Mutating a minibinder against a bS18 alanine N-acetyltransferase

The target was [ribosomal protein bS18]-alanine N-acetyltransferase from Zetaproteobacteria: MEDLAAVYNLNRQAFDSCWSLQSLYSALESGYELIICEADGELAGYLLSMTILDETQIMQIAVAKSFLRQGVAEAISRFLIDSSSGVAVVLLEVRRSNLAAIALYAKLGFQERGCRKNYYAADASGFSEDALLMDLKLH

The starting binder had 68 residues: QRPMTFRLSPDRVLEFRVLREEISPDGSRTRRLYLSDDGRRVLLYEAFRLGGRNIVLVRIRPARPADI

Modelled complex:
């Protein structure tokens, strides 16, 4: 991996706002950790996380369009879990409507722990969306 | 060894060069410490090759004192 521009470009394609305007180094400097999946020398997906004390928060997961439905998000998430020495819990927030991601996290052993109302800002149609809070206890 | 680069802005680039590299005996794991060109930053890079596949999983984060 010689240049992380592919990660930046995938972030811009996968998300409509916010992080797409930041350099990857700014994210790392703010305490984020990056996991990348390469397949056949191409970027297949990535995960951004932040660990504070013994808690890891998954901030973003993105999968390149040509690699969708090939288990990339699962592989990256399992790698995070397996490499989380000293971590007691992994936390995430997900749009309540994102049924595919919720199903993936449930498959990985995450459990629903709460909800943040109107956490995701209103879109062009004027509707905000709740976040489902999920966690995985590693002990 | 290959540098890692971050584009901070259109006219600002921060380069990291490999300070140390360790490769497991079977070649499946690579660990690198990257040092920035200004000498002030260290990144830990850890890569795992999955056997029988062309898939590589990589973790990149700021190094901690114990990593050095």
């Amino acid at each position: 991996m010689e240049d992380l521009a592919a990660v930046y470009n995938l972030n811009r394609q996968a998300f409509d706002s916010c992080w797409s305007l930041q350099s990857l180094y700014s994210a790392l400097e703010s305490g984020y950790e990056l996991i990348i999946c390469e397949a056949d020398g191409e970027l297949a997906g990535y995960l951004l996380s932040m660990t504070i004390l013994d808690e890891t928060q998954i901030m973003q997961i993105a999968v390149a369009k040509s690699f969708l439905r090939q288990g990339v998000a699962e592989a990256i998430s399992r790698f995070l879990i397996d490499s989380s020495s000293g971590v007691a819990v992994v936390l995430l927030e997900v749009r309540r409507s994102n049924l595919a991601a919720i199903a993936l996290y449930a498959k990985l052993g995450f459990q629903e722990r709460g909800c943040r109302k109107n956490y995701y800002a209103a879109d062009a149609s004027g509707f905000s969306e709740d976040a489902l809070l999920m966690d995985l206890k590693l002990h | 060894q290959r540098p890692m680069t971050f584009r901070l802005s259109p006219d600002r680039v921060l380069e990291f060069r490999v300070l140390r590299e360790e490769i497991s005996p079977d070649g499946s794991r690579t660990r690198r410490l990257y040092l920035s060109d200004d000498g002030r930053r260290v990144l830990l890079y850890e890569a795992f090759r999955l056997g029988g596949r062309n898939i590589v999983l990589v973790r990149i984060r700021p190094a901690r004192p114990a990593d050095i």

The site combined an exposed strand edge with neighbouring helices. The binder's fifth strand paired with the target backbone from L34 to D40. On one side, binder F6 lay against target L4, L24, Y25 and L28; on the other, binder L57 and R59 reached target F79 and S83, respectively. All structures and outcomes here were computed, and none was checked by experiment.

Each candidate was compared with the reference, the best design so far. Residues belong to the binder unless marked as the target's.

With L8P and R59P, predicted affinity went sharply down. The pose shifted, position 8 drew away from target Y25, and position 59 lost its hydrogen bonds to target S83. Proline lacks a backbone NH and may have distorted both strands.

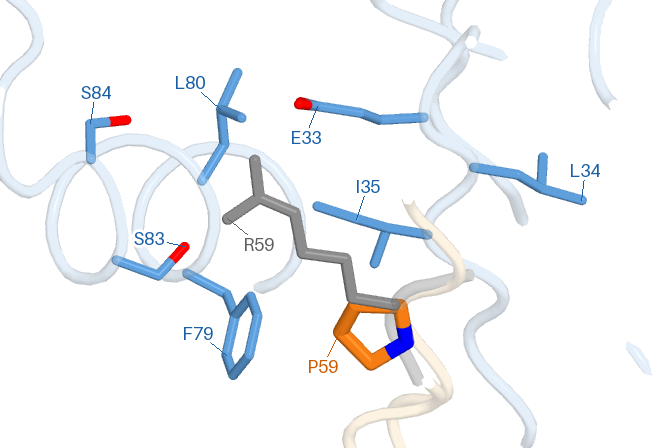
R59P near target I35, F79 and S83, with the old side chain gray, the new one orange and target residues blue. In every panel, a dashed line is a polar contact in that particular model; the description keeps to bonds found in a majority of the models.

F48V with V58Q left the modelled hold neither tighter nor looser. Although the binder moved, the smaller V48 still met target F79, and Q58 kept the backbone bond to target I36.

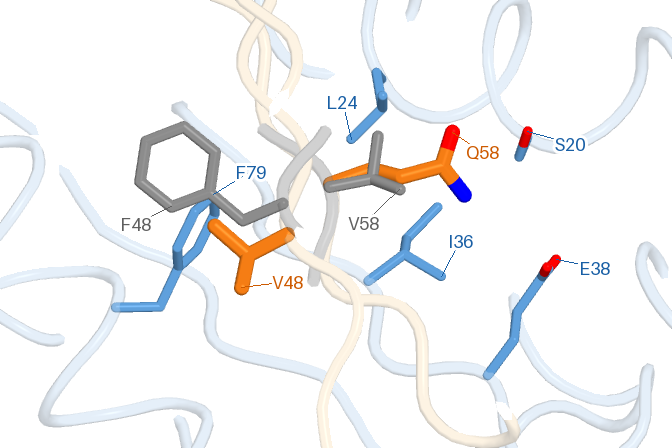
V58Q and F48V with target I36, E38 and F79.

Introduced into the reference, D37T and V58R produced a loss in predicted binding. Loop position 37 had no lasting target contact either way. R58 added a salt bridge to target E38, but such pairs may not repay the cost of shedding water.

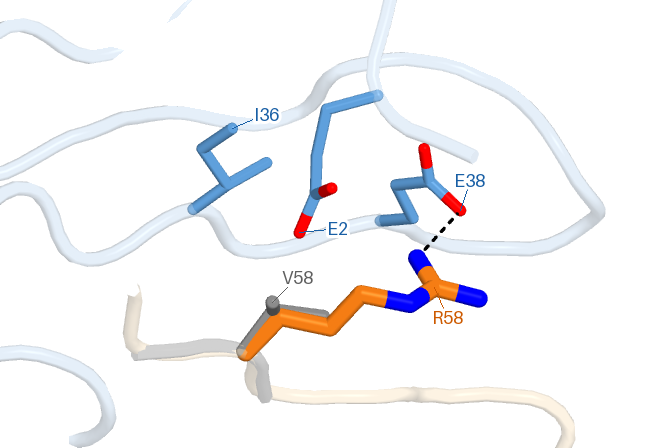
V58R beside target E2, I36 and E38.

Here V58R, R64S and A66D lowered computed binding. The bridge to target E38 appeared again, while loop residue 64 lost its own to target E33, which R61 took up. Position 66 stayed off the interface.

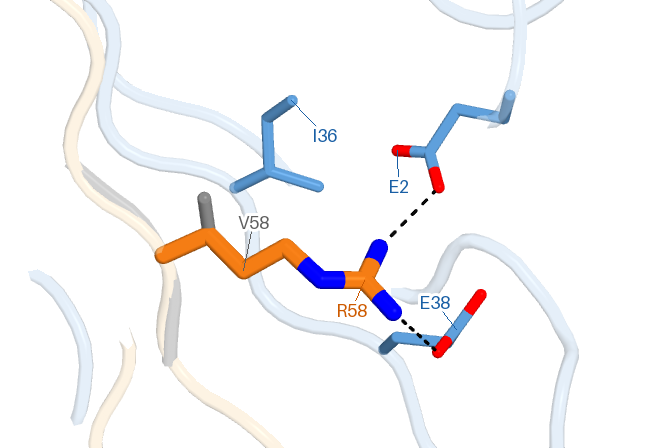
V58R with target E2, I36 and E38.

Expected affinity fell steeply with T5Y, L14W and I60M. Neither new aromatic ring found a steady partner, and position 14 lost target Y25. M60 kept the backbone bond to target L34 but not the packing that branched isoleucine had supplied.

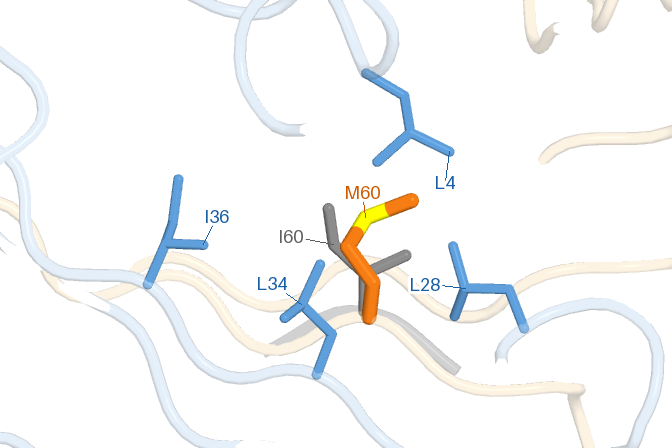
I60M among target L4, L28, L34 and I36.

The mutations R41Q and V58Q loosened the predicted hold. R41, on the fourth strand, had hydrogen-bonded to target Y25 and paired with target E29; shorter, neutral glutamine only grazed the latter. That loss plausibly outweighed Q58's new hydrogen bond to target E38.

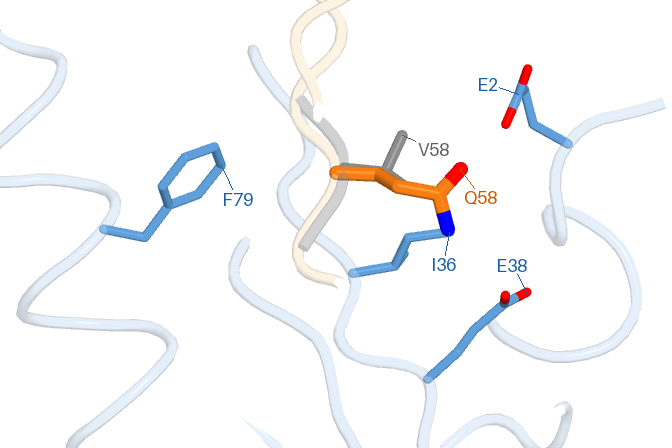
V58Q near target I36 and E38.

Placed in the reference, P3L, F6K and F16A reduced modelled binding. None of the new residues held a target contact, and the shifted pose brought D38 near the like-charged target E29. Lysine was probably ill suited to the hydrophobic patch that F6 had covered.

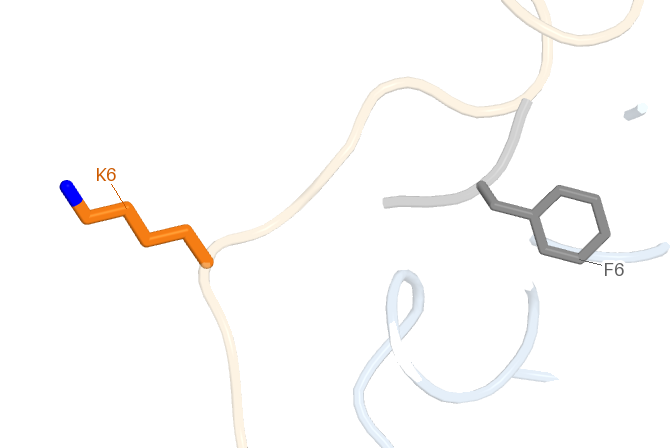
F6K, with the old binder laid onto the new pose and no target residue near enough to draw.

Here T5S and V58R lowered predicted binding. Position 5 remained peripheral, and R58 again bridged to target E38, while F16 and R41 stopped packing against target Y25. Every candidate with R58 had now lost ground, casting suspicion on it without isolating it.

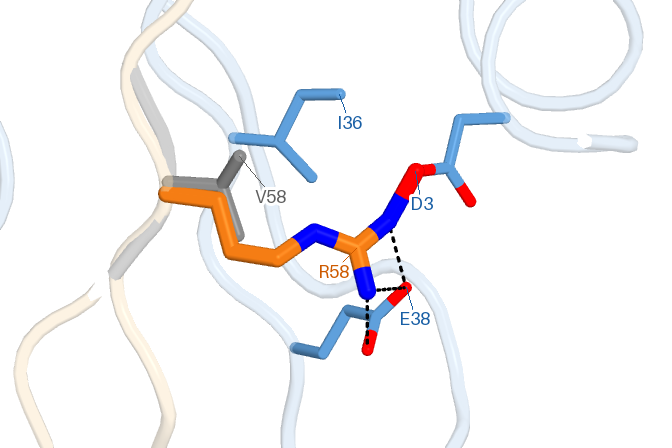
V58R alongside target D3, I36 and E38.

For I55K with V58Y, computed affinity dropped sharply. On the fifth strand, K55 reached target A39 and the backbone of target Q70, while Y58 spread over target M1, I36 and E38. F6 lost target L24, but the otherwise richer contacts did not explain the fall.

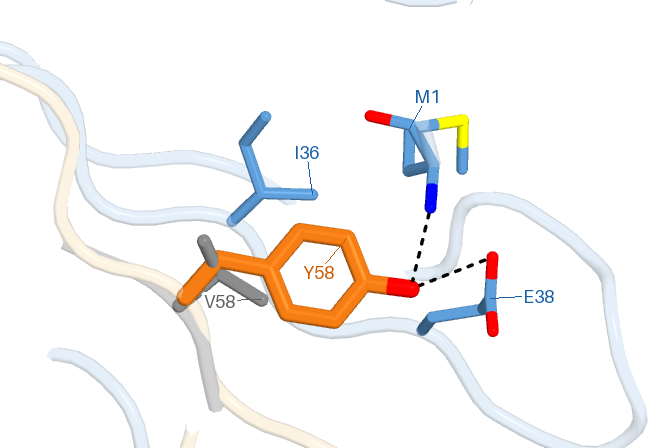
V58Y with target M1, I36 and E38.

L8F and V56L made the predicted hold much tighter. Position 8 traded target Y25 for L28, and L56 kept the backbone bond to target E38. In the shifted pose, F6 left target L24 and Y25 for target E2, D3 and I36. This reseating may have supplied the gain, though neither mutation could be credited alone. Both were carried into the new reference.

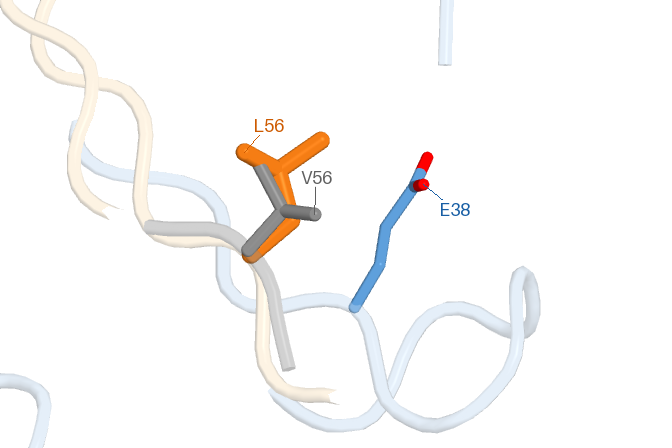
V56L beside target E38.

Added to this reference, P10Q, R12Y and R41L produced a loss in expected binding. Position 10 left target Y25, position 12 exchanged its salt bridge with target E29 for packing against target S20 and L21, and L41 met target Y25 instead of bonding to the backbone of target L28. The pose moved, and the new packing apparently could not replace the polar links.

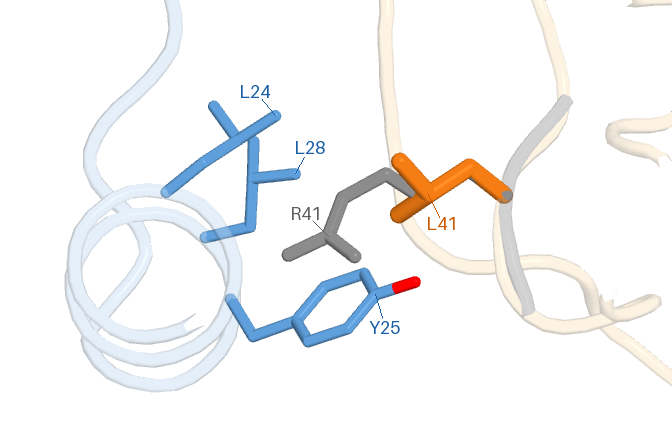
R41L near target L24, Y25 and L28, with the old binder laid onto the new pose.

Here I60V and R64M weakened modelled binding. V60 preserved strand pairing with target L34, but methionine could not reproduce R64's hydrogen bond to the backbone of target S85. F6 also lost target E2, D3 and I36.

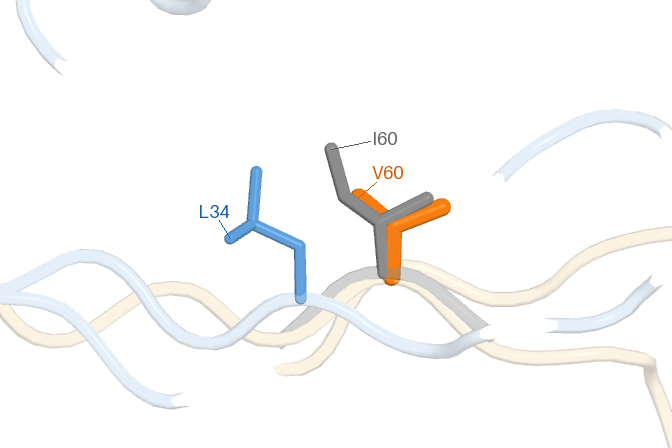
I60V beside target L34.

Predicted affinity was far lower with P10V and V58S. Loop position 10 lost target Y25, and F6 slipped from target E2, D3 and I36 as the pose changed. S58 still paired with target I36, but losing a rigid proline and a strand-favoring valine may have loosened the scaffold.

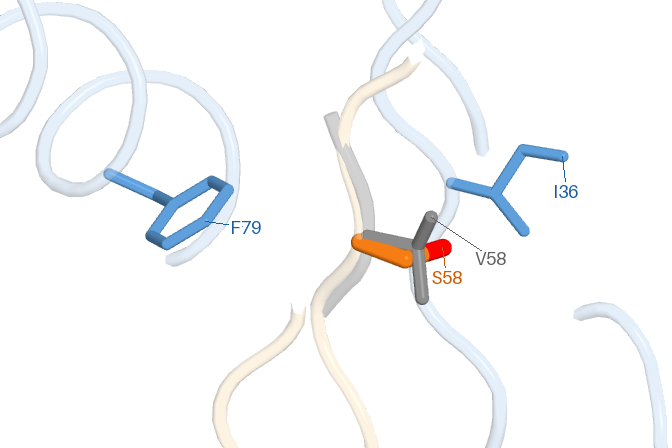
V58S with target I36 and F79.

S9I and R59V gave a looser computed hold. Position 9 moved from target Y25 to E29. Valine retained packing against target I35 and F79, but lacked arginine's reach and polar tip, forfeiting the salt bridge to target E33 and hydrogen bonds to target L80, S83 and S84.

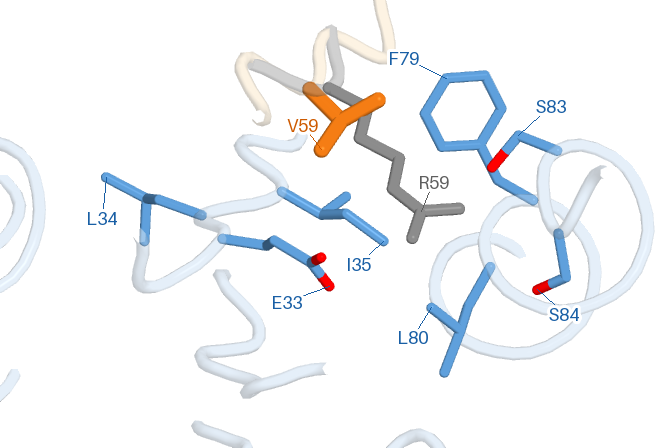
R59V among target E33, I35, F79, L80, S83 and S84.

Introduced into the reference, F8L, V18L and L56V produced a gain in predicted binding. L8 touched both target Y25 and L28, V56 kept its backbone bond, F6 added target L34, and R7 switched its backbone pairing from target E2 to L4. This candidate became the reference. Because positions 8 and 56 had reverted, only V18L distinguished it from the start. That second-strand position had no stable target contact before or after, so its effect was presumably indirect, perhaps through the binder's own packing.

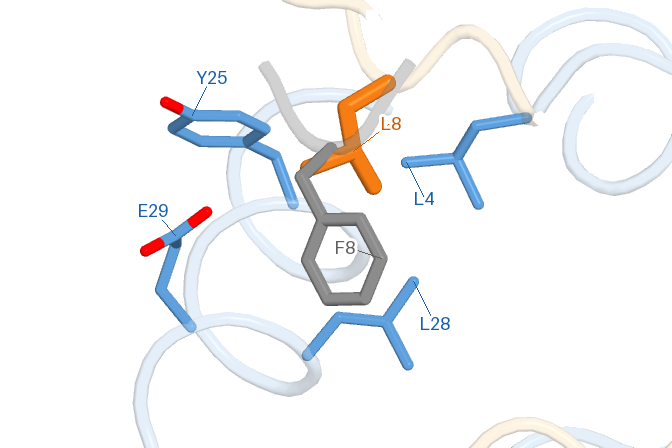
F8L with target L4, Y25, L28 and E29.

Here N54S and V58Q kept expected binding about steady. Their bonds to target D40 and I36 survived, probably because these used the binder's backbone. Position 58 now rested against target I36 rather than M1.

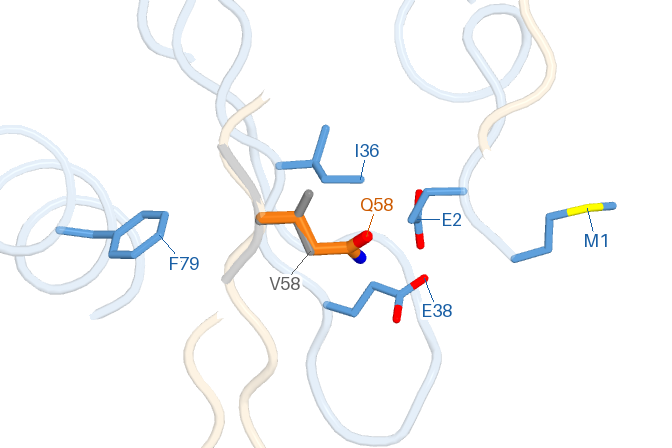
V58Q near target M1, I36 and E38.

Modelled affinity went down with L44Y, V56S and I60V. Y44 gained packing against target F79 and S83 and a hydrogen bond to target S85, and strand pairing persisted. However, F6 lost target E2, D3 and L4, possibly the costlier change.

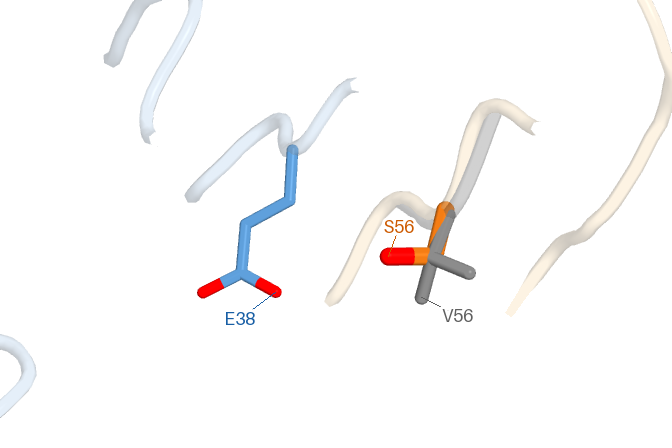
V56S beside target E38.

F6M, L8F and R12E left the predicted hold much looser. Of the broad surface under F6, methionine retained only target M1, while F8 merely brushed target L4 and Y25. E12 replaced a salt bridge to target E29 with a likely repulsion.

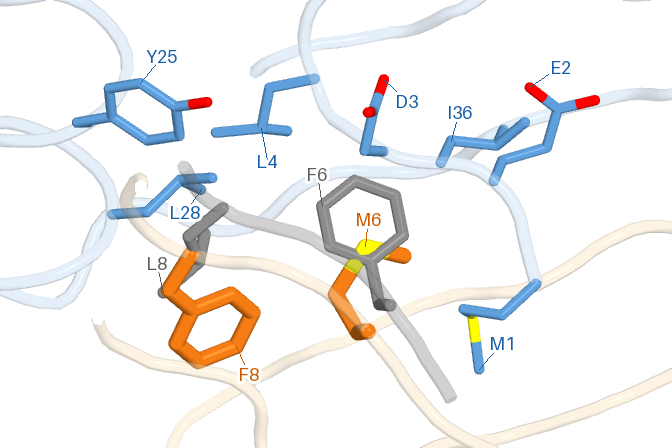
F6M and L8F with target M1, L4, Y25, L28 and I36.

Put into the reference, E46K and L50E produced no net change in computed binding. Position 46 lay against target F79 with either charge, suggesting contact through its hydrocarbon stem. Position 50 lost only a glancing approach to target Q70 and G71. Neither mutation was kept.

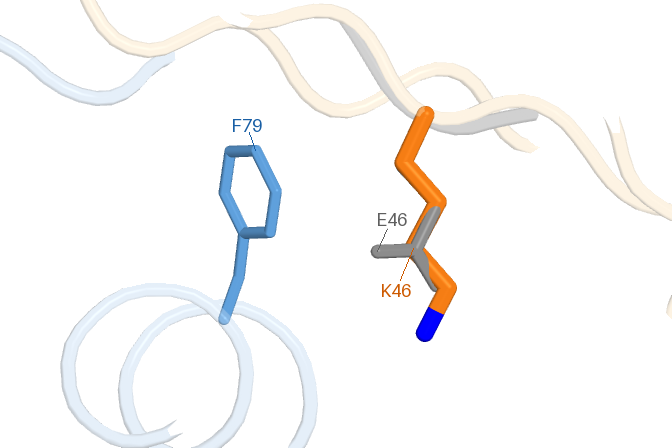
E46K beside target F79.

The best design was the starting binder with V18L alone, predicted to bind far better than the start: QRPMTFRLSPDRVLEFRLLREEISPDGSRTRRLYLSDDGRRVLLYEAFRLGGRNIVLVRIRPARPADI

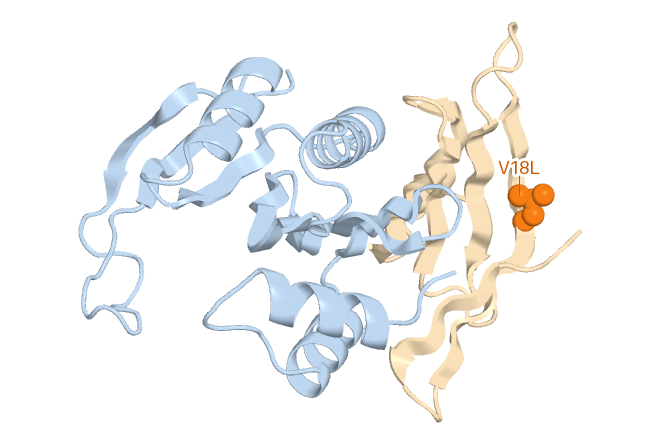
The final complex, with the target pale blue, the binder pale orange and the V18L side chain as orange spheres.

Overall, the predictions favored a binder whose positions 54, 56, 58 and 60 paired with the target's strand edge, flanked by hydrophobic side chains: aromatic F6 over the target's N-terminus, L34 and I36, L8 against target Y25 and L28, and L57 against target I76 and F79. They favored arginines at 12 and 41 facing target E29, at 59 linking target E33 with the helix end around target S83, and at 64 reaching target S85. Away from the interface, they preferred leucine to valine at 18.

Position 58 accepted valine or glutamine, whereas candidates with arginine, tyrosine or serine there fared worse. The predictions also argued against prolines in the contacting strands, replacing F6, and placing an acid near target E29, although all these lessons came from combined mutations. Extra contacts at a mutated residue were no guarantee of better predicted binding.